The starting design is a 115-residue nanobody with no reliably predicted position on its target, an (R)-specific enoyl-CoA hydratase from the Terrabacteria group. Nothing here is measured in a lab: structures and outcomes alike are a model's predictions.

Target sequence: MIGKTINEINVGDKASQVVEIKEENVETFGKITNDFNPIHFDSDYAAKTIFKKRISHGMYVGSLFSKVFAKDLPGEGAIYIGQNFRFKRPVYFGDVIKAEVIVKELNIDRNRVYFDCVAYNQDNEIVITGEAEIMPPRKV

Starting design: QVQLVESGGGLVQAGGSLRLSCAASGFISDNSNSYWYRQAPGKEREWVAAIVSDGSTKEYADSVKGRFTISRDNAKNTVYLQMNSLKPEDTAVYYCYVVDKTKYWGQGTQVTVSA

The predicted pose of the binder on its target:
Amino acid sequence: MIGKTINEINVGDKASQVVEIKEENVETFGKITNDFNPIHFDSDYAAKTIFKKRISHGMYVGSLFSKVFAKDLPGEGAIYIGQNFRFKRPVYFGDVIKAEVIVKELNIDRNRVYFDCVAYNQDNEIVITGEAEIMPPRKV
Amino acid sequence: QVQLVESGGGLVQAGGSLRLSCAASGFISDNSNSYWYRQAPGKEREWVAAIVSDGSTKEYADSVKGRFTISRDNAKNTVYLQMNSLKPEDTAVYYCYVVDKTKYWGQGTQVTVSA
Repeated sequence: MIGKTINEINVGDKASQVVEIKEENVETFGKITNDFNPIHFDSDYAAKTIFKKRISHGMYVGSLFSKVFAKDLPGEGAIYIGQNFRFKRPVYFGDVIKAEVIVKELNIDRNRVYFDCVAYNQDNEIVITGEAEIMPPRKV
Repeated sequence: QVQLVESGGGLVQAGGSLRLSCAASGFISDNSNSYWYRQAPGKEREWVAAIVSDGSTKEYADSVKGRFTISRDNAKNTVYLQMNSLKPEDTAVYYCYVVDKTKYWGQGTQVTVSA
């Protein structure tokens, strides 16, 4: 189903997804990106750091906003223009992450929607903050 | 302080159904998220399902997806877990977990699925 056009979107609209961070998915992300930093893969290495256990790649967790734009808000036909992230807390294997996007601003003339992006763990602690610029689909 | 009371556990044959309830005795903010976890004997506690405060987003562990449904009734301040097509592997103590400014765990309810 074609997603929302800019005229169907309001400031304050929101959507989210929830994903459990599984070791196998972090391993897959590392393999496809060639990011083999031992903090993500080597338990002995991680035990010697301030994290004490292996952590997910921050960029894997950040990628969770992408489905929300593509499927939920605006939905199908949306084009990802830009994104920034700040990584606030480590994410461990088994954490349950809510990635939430909230419409902050609309530019109707340019057909752009600007989002605040926040990801939370199962303890309601912020793990990512960020912003996104999205081009919603047009009615033709 | 919020207290969470789970109910609806019990013994059921494989293929059967149970509905778990988690009733909160105090205020739960409209920003709270609710979760179900379970712990089988000798195993780590594992996540089962989550529902966001307004019910708009629900998600499940792969092992229960398609069989379990999480829901909430705001009027009753209650979260439910409908468990269908139960398997012996679902045998565990099920815990309700609710987070607002404070983290709340229920005491758990036993679910036993016989072959």

Numbering runs sequentially along each chain, without an antibody scheme. All mutations are in the binder, and each variant is built on and compared with the reference, meaning the best design so far.

By the model's reckoning, the Y35→F + T57→P variant is a weaker binder than the starting design. It removes a hydroxyl in CDR1, the first binding loop, and puts a rigid proline in CDR2. Neither design has a dependable pose, so contacts cannot say which mutation is responsible.

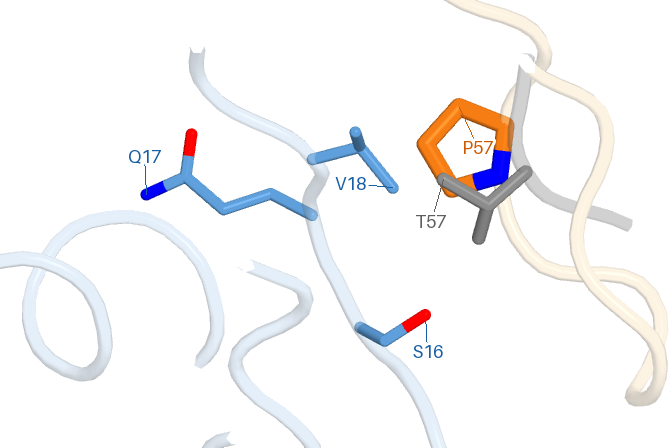
T57→P near target S16, Q17 and V18, with the old side chain gray, the new one orange and the target's residues blue. Throughout, dashed lines are the polar contacts of just the one model drawn; the text follows the consensus of the predictions, so the two can differ.

Should the binder carry S32→A, its predicted affinity holds about steady. Dropping this small CDR1 hydroxyl leaves the placement uncertain, and the mutation is not kept.

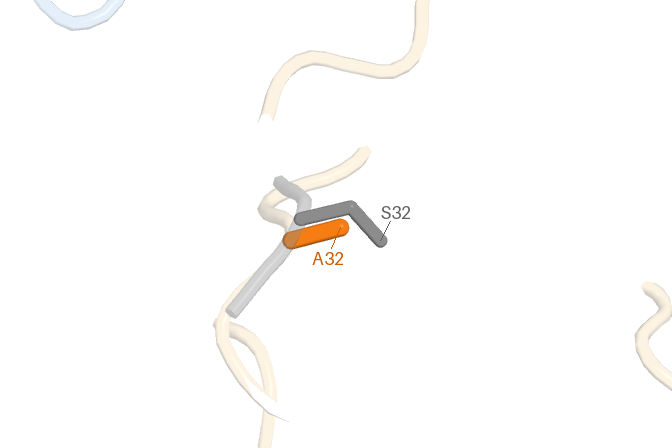
S32→A, with no target residue close enough to draw.

The computed binding call for Y35→A is a loss. This time position 35 changes alone, from a large aromatic side chain to a methyl group. The tyrosine seems useful, though without a settled pose its role could lie in the binder's own shape or at the target.

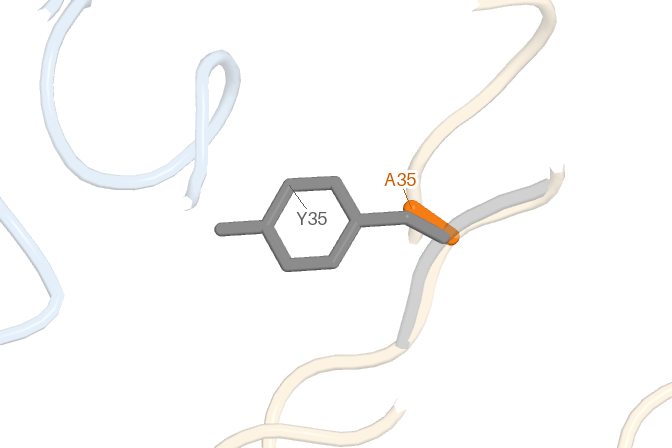
Y35→A, with the old binder laid onto the new pose and no target residue in range.

The model rates Y35→F + T57→V a weaker binder than the reference. Both mutations roughly preserve size while removing a hydroxyl. Y35→F has now appeared in two losses, which casts suspicion on it, but T57 changes in both as well, and there is no reliable pose to consult.

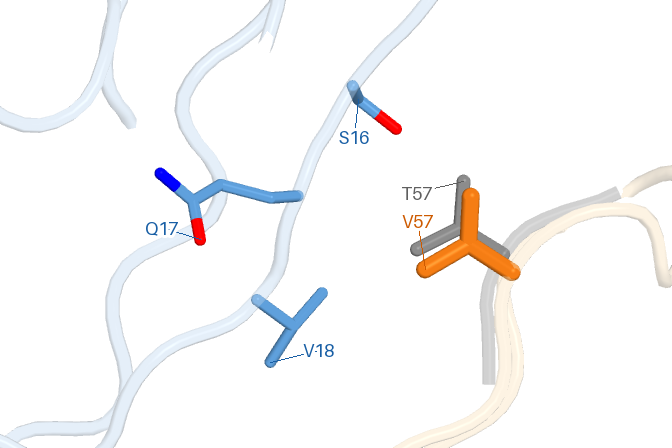
T57→V beside target S16, Q17 and V18.

With Y35→K + Y97→D, the binder's affinity is expected to fall. Two aromatic residues, in CDR1 and CDR3, give way to charged ones, which are generally costly to bury. No trustworthy contacts are available to divide the blame.

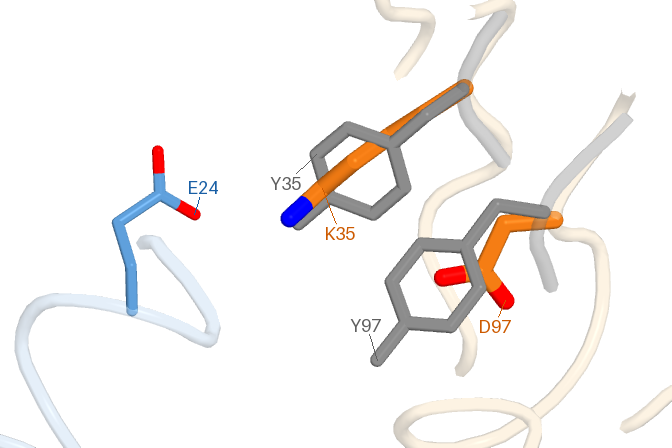
Y35→K + Y97→D and target E24, with the old binder laid onto the new pose.

The predicted call for V99→S is a loss. A small hydrophobic side chain in CDR3 becomes a smaller, polar one. The position may need nonpolar bulk, but with the placement unresolved this is an inference from chemistry alone.

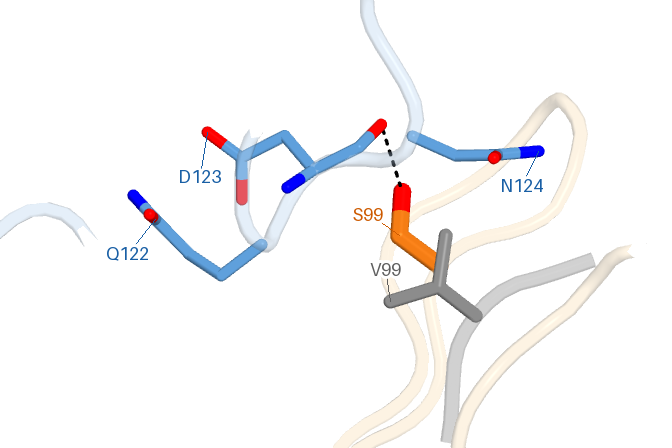
V99→S near target Q122, D123 and N124.

As modelled, the E59→V + V99→H variant binds more weakly than the reference. CDR2 loses a negative charge, and position 99 takes a larger, polar ring. The result fits a preference for valine at 99, although the mutations are not separated and no firm contacts explain it.

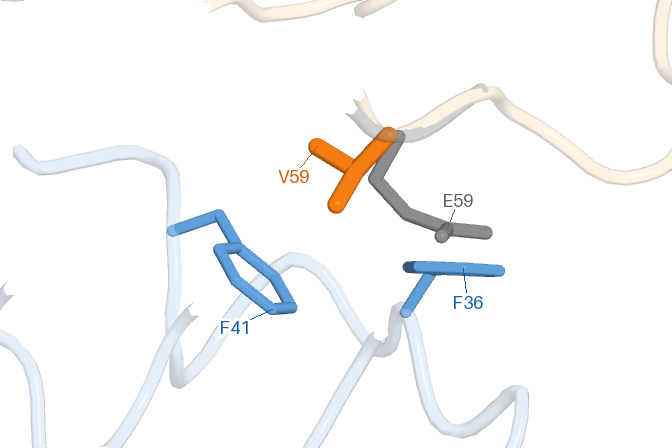
E59→V and target F36 and F41, with the old binder laid onto the new pose.

Should the binder carry S56→I, its predicted affinity rises sharply, and this variant becomes the reference. The nanobody now has a definite position: its V52 rests against target K98, its V99 against target D123 and N124, and its K103 against target D123. Yet I56, in CDR2, makes no consistent contact with the target, so its own contacts do not explain the gain. One possibility is that the bulky, branched isoleucine favors a loop shape that suits this site.

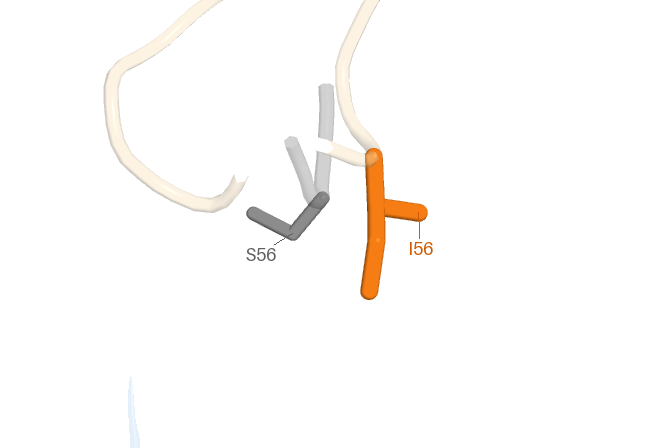
S56→I, with no target residue near enough to show.

The computed call for V99→I + K103→R is a large loss. In the reference, both of these CDR3 residues lie against the target loop that holds D123. The replacements keep the hydrophobic character of one and the positive charge of the other, but both are bigger, and the binder no longer settles in one place. The fit may be too close for extra bulk, though either mutation could be the cause.

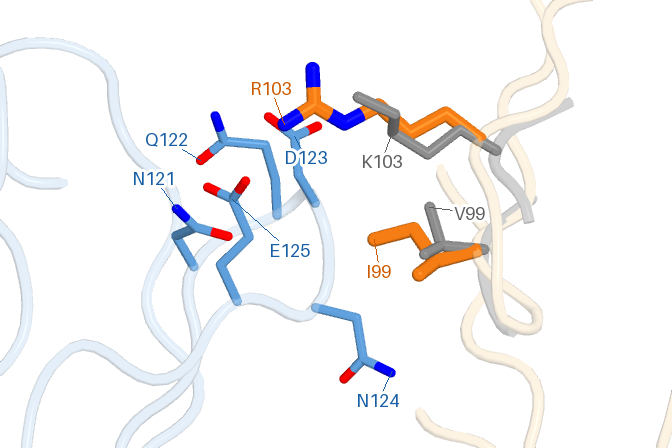
V99→I + K103→R laid onto the earlier design's pose, beside target N121 through E125.

By the model's reckoning, N31→K + V52→Y gives a stronger binder, and both mutations pass into the new reference. Position 31 has no lasting target contact before or after. At position 52, valine reaches only target K98, whereas tyrosine lies against both V18 and K98. A broad ring plausibly suits this strand surface, where it can cover a valine and the hydrocarbon stem of a lysine together.

Other contacts shift too. Binder Y35 gains a hydrogen bond to the backbone of target Q122, and binder D62 is no longer close to the like charge of target E24. In exchange, target N124 loses its packing with binder V99 and its backbone hydrogen bond with binder D100.

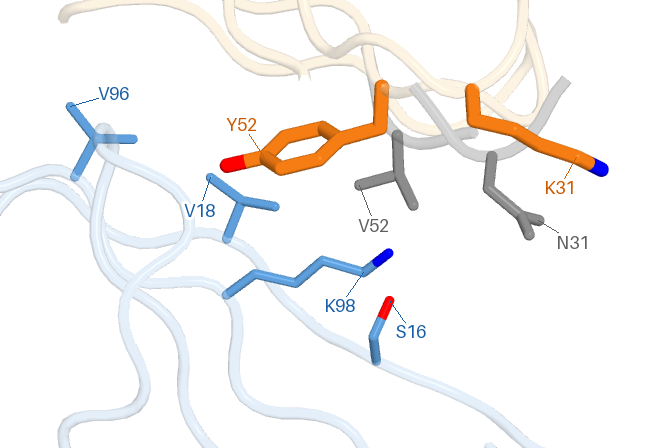
V52→Y + N31→K, with target S16, V18, V96 and K98.

With D30→S + S34→A, affinity is expected to stay about level. These CDR1 positions have no persistent contact with the target in either form, which is probably why losing a charge and a hydroxyl matters little. The reference stays as it is.

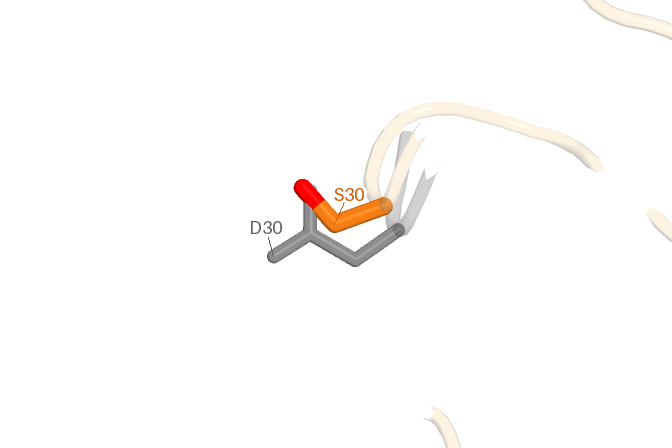
D30→S, with no target residue within drawing range.

The predicted call for S34→A + S53→G is essentially no change. Neither serine engages the target steadily, nor does either replacement. Even next door to binder Y52, the side chain at 53 appears dispensable. Neither mutation is kept.

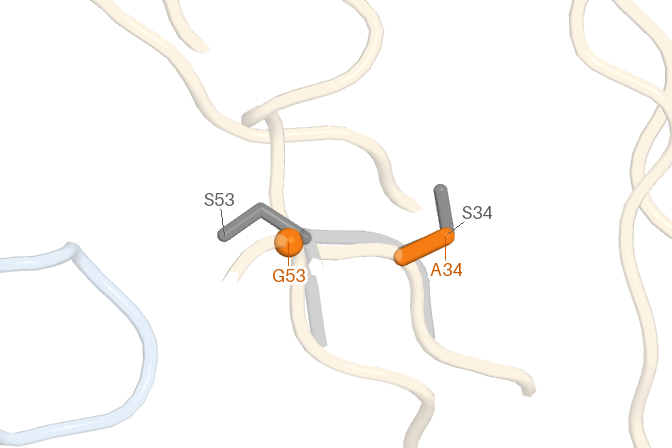
S34→A + S53→G, with no target residue close enough to appear.

The model judges Y35→R + Y52→F a far weaker binder than the reference. Binder Y35 had been lying against target Q122 and hydrogen bonding to its backbone, while Y52 covered target V18 and K98. The variant has no dependable pose. Swapping a flat ring for a long, charged arginine is the more drastic change, but the missing hydroxyl at 52 cannot be cleared of blame.

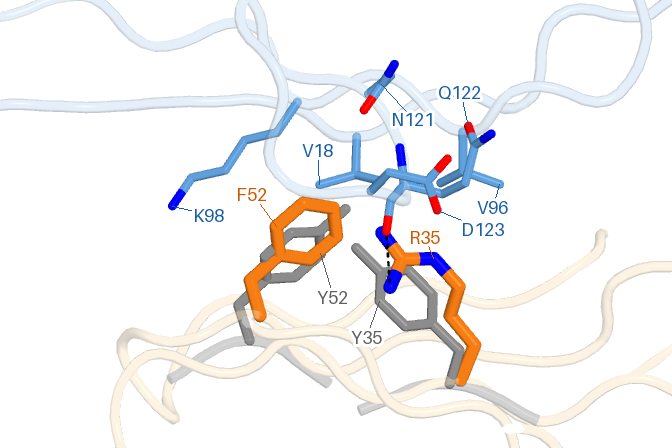
Y52→F + Y35→R, with target V18, V96, K98 and N121 through D123.

Should the binder carry Y52→V, its computed affinity falls steeply. This reversal leaves K31 in place and so isolates position 52. Valine still touches target K98 but loses V18, and binder Y35 gives up its hydrogen bond to target Q122. Y35 now meets target V96, and the contacts of binder V99 and D100 with target N124 return, evidently without making up the difference. The earlier gain therefore seems to come from the tyrosine, perhaps through both its own packing and the way it seats Y35.

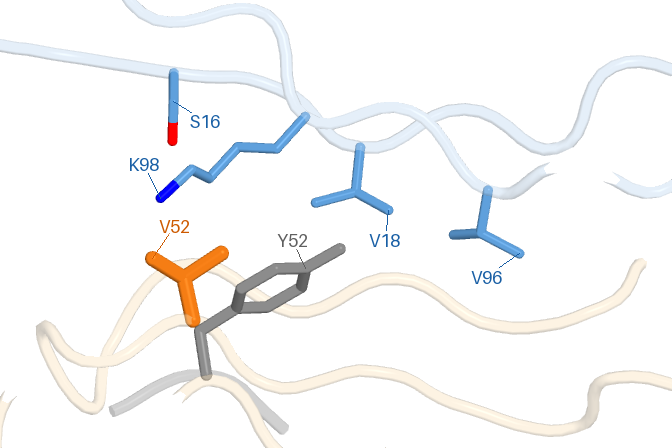
Y52→V facing target S16, V18, V96 and K98.

The modelled call for D30→S + K101→T is about no change. A negative charge leaves CDR1 and a positive one leaves CDR3, but neither position holds a steady target contact before or after. The pair is not carried forward.

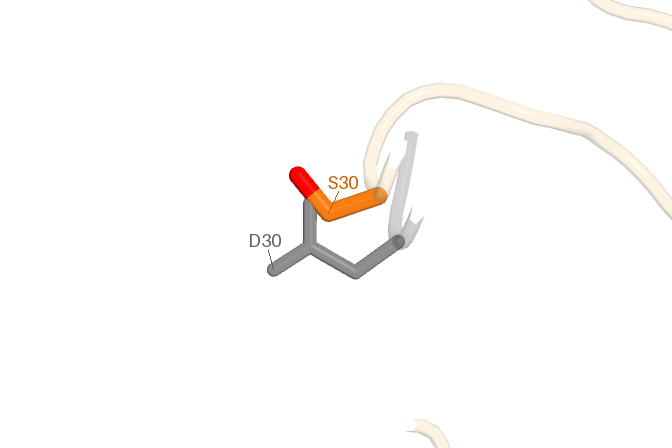
D30→S, with no target residue near enough to draw.

By the model's reckoning, the Y97→F variant is a far weaker binder than the reference. Binder Y97 presses on target Q122 and hydrogen bonds to target D123. Phenylalanine keeps the ring and lacks only the hydroxyl, yet the pose becomes uncertain. Because this mutation comes alone, it points to the bond with D123 as an important anchor.

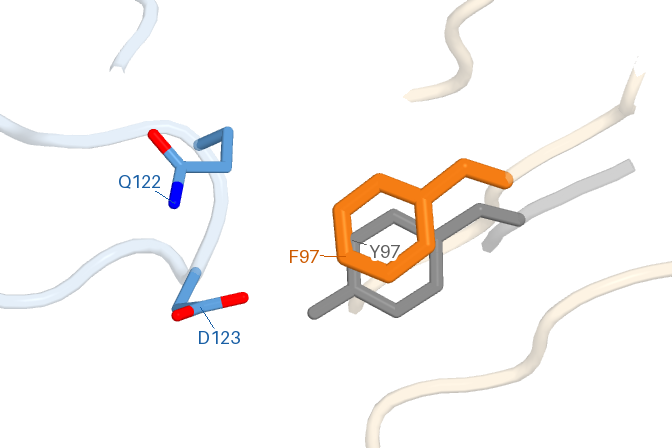
Y97→F next to target Q122 and D123.

With T102→G, predicted affinity holds roughly steady. Although its neighbor K103 touches the target, binder position 102 makes no regular contact as threonine or glycine. CDR3 seems to tolerate the lost side chain, and the reference is unchanged.

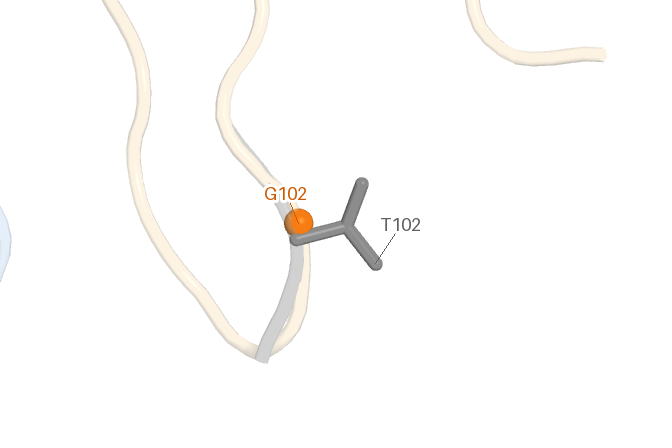
T102→G, with no target residue in range.

The computed call for N33→S + Y52→D is a large loss. Binder N33 only grazes target N124, whereas Y52 covers target V18 and K98, and the variant has no reliable placement. Aspartate might look like a partner for that lysine, but it is short and poorly suited to covering a valine. Losing the ring is the likelier cause, in line with Y52→V, although N33→S is not tested alone.

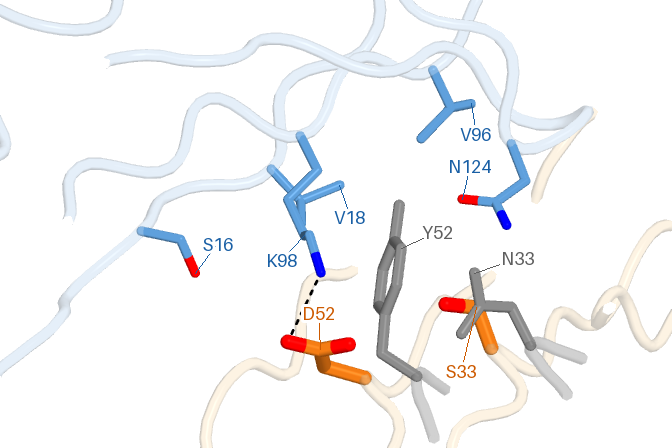
Y52→D + N33→S, with target S16, V18, V96, K98 and N124.

The best design overall is the starting nanobody with N31→K + V52→Y + S56→I. It is predicted to bind far better than the start, with a confidently modelled interface.

Final design: QVQLVESGGGLVQAGGSLRLSCAASGFISDKSNSYWYRQAPGKEREWVAAIYSDGITKEYADSVKGRFTISRDNAKNTVYLQMNSLKPEDTAVYYCYVVDKTKYWGQGTQVTVSA

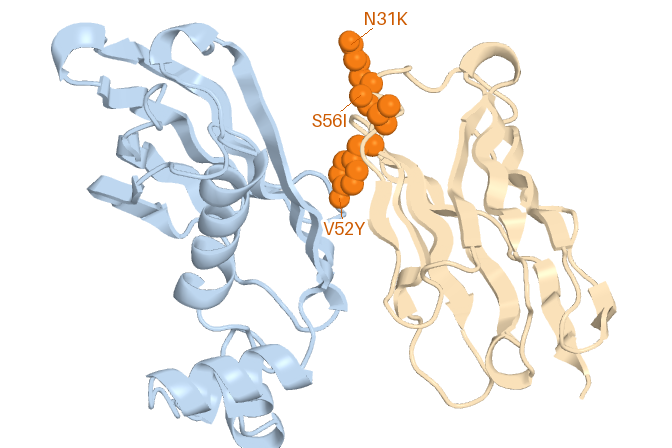
The whole final complex, with the target pale blue, the binder pale orange and the side chains that differ from the start as orange spheres.

The predictions favor a binder that holds two neighboring parts of this target. On the strand surface, they favor tyrosine at binder position 52, spanning target V18 and K98. Alongside it, binder E59 rests on target V18, and framework W47 lies against target E20 and V96, while framework D62 forms a salt bridge with target K22 in a nearby loop. None of these three is mutated alone, so their importance is suggested only by their contacts.

At the target's Q122 and D123 loop, the predictions favor side chains that both pack and hydrogen bond: tyrosine at binder position 35 for the Q122 backbone, and tyrosine at 97, hydroxyl included, for D123. Binder V99 and K103 complete the packing around D123. Isoleucine at 56 is strongly favored over serine despite having no steady contact, whereas K31 comes along with no evidence of its own benefit.

The changes to avoid, by these predictions, are shrinking the residue at 52, replacing Y35 or Y97, and assuming that conservative swaps at 99 and 103 are safe together. The mutations tried at binder positions 30, 32, 34, 53, 101 and 102 make little difference to expected binding.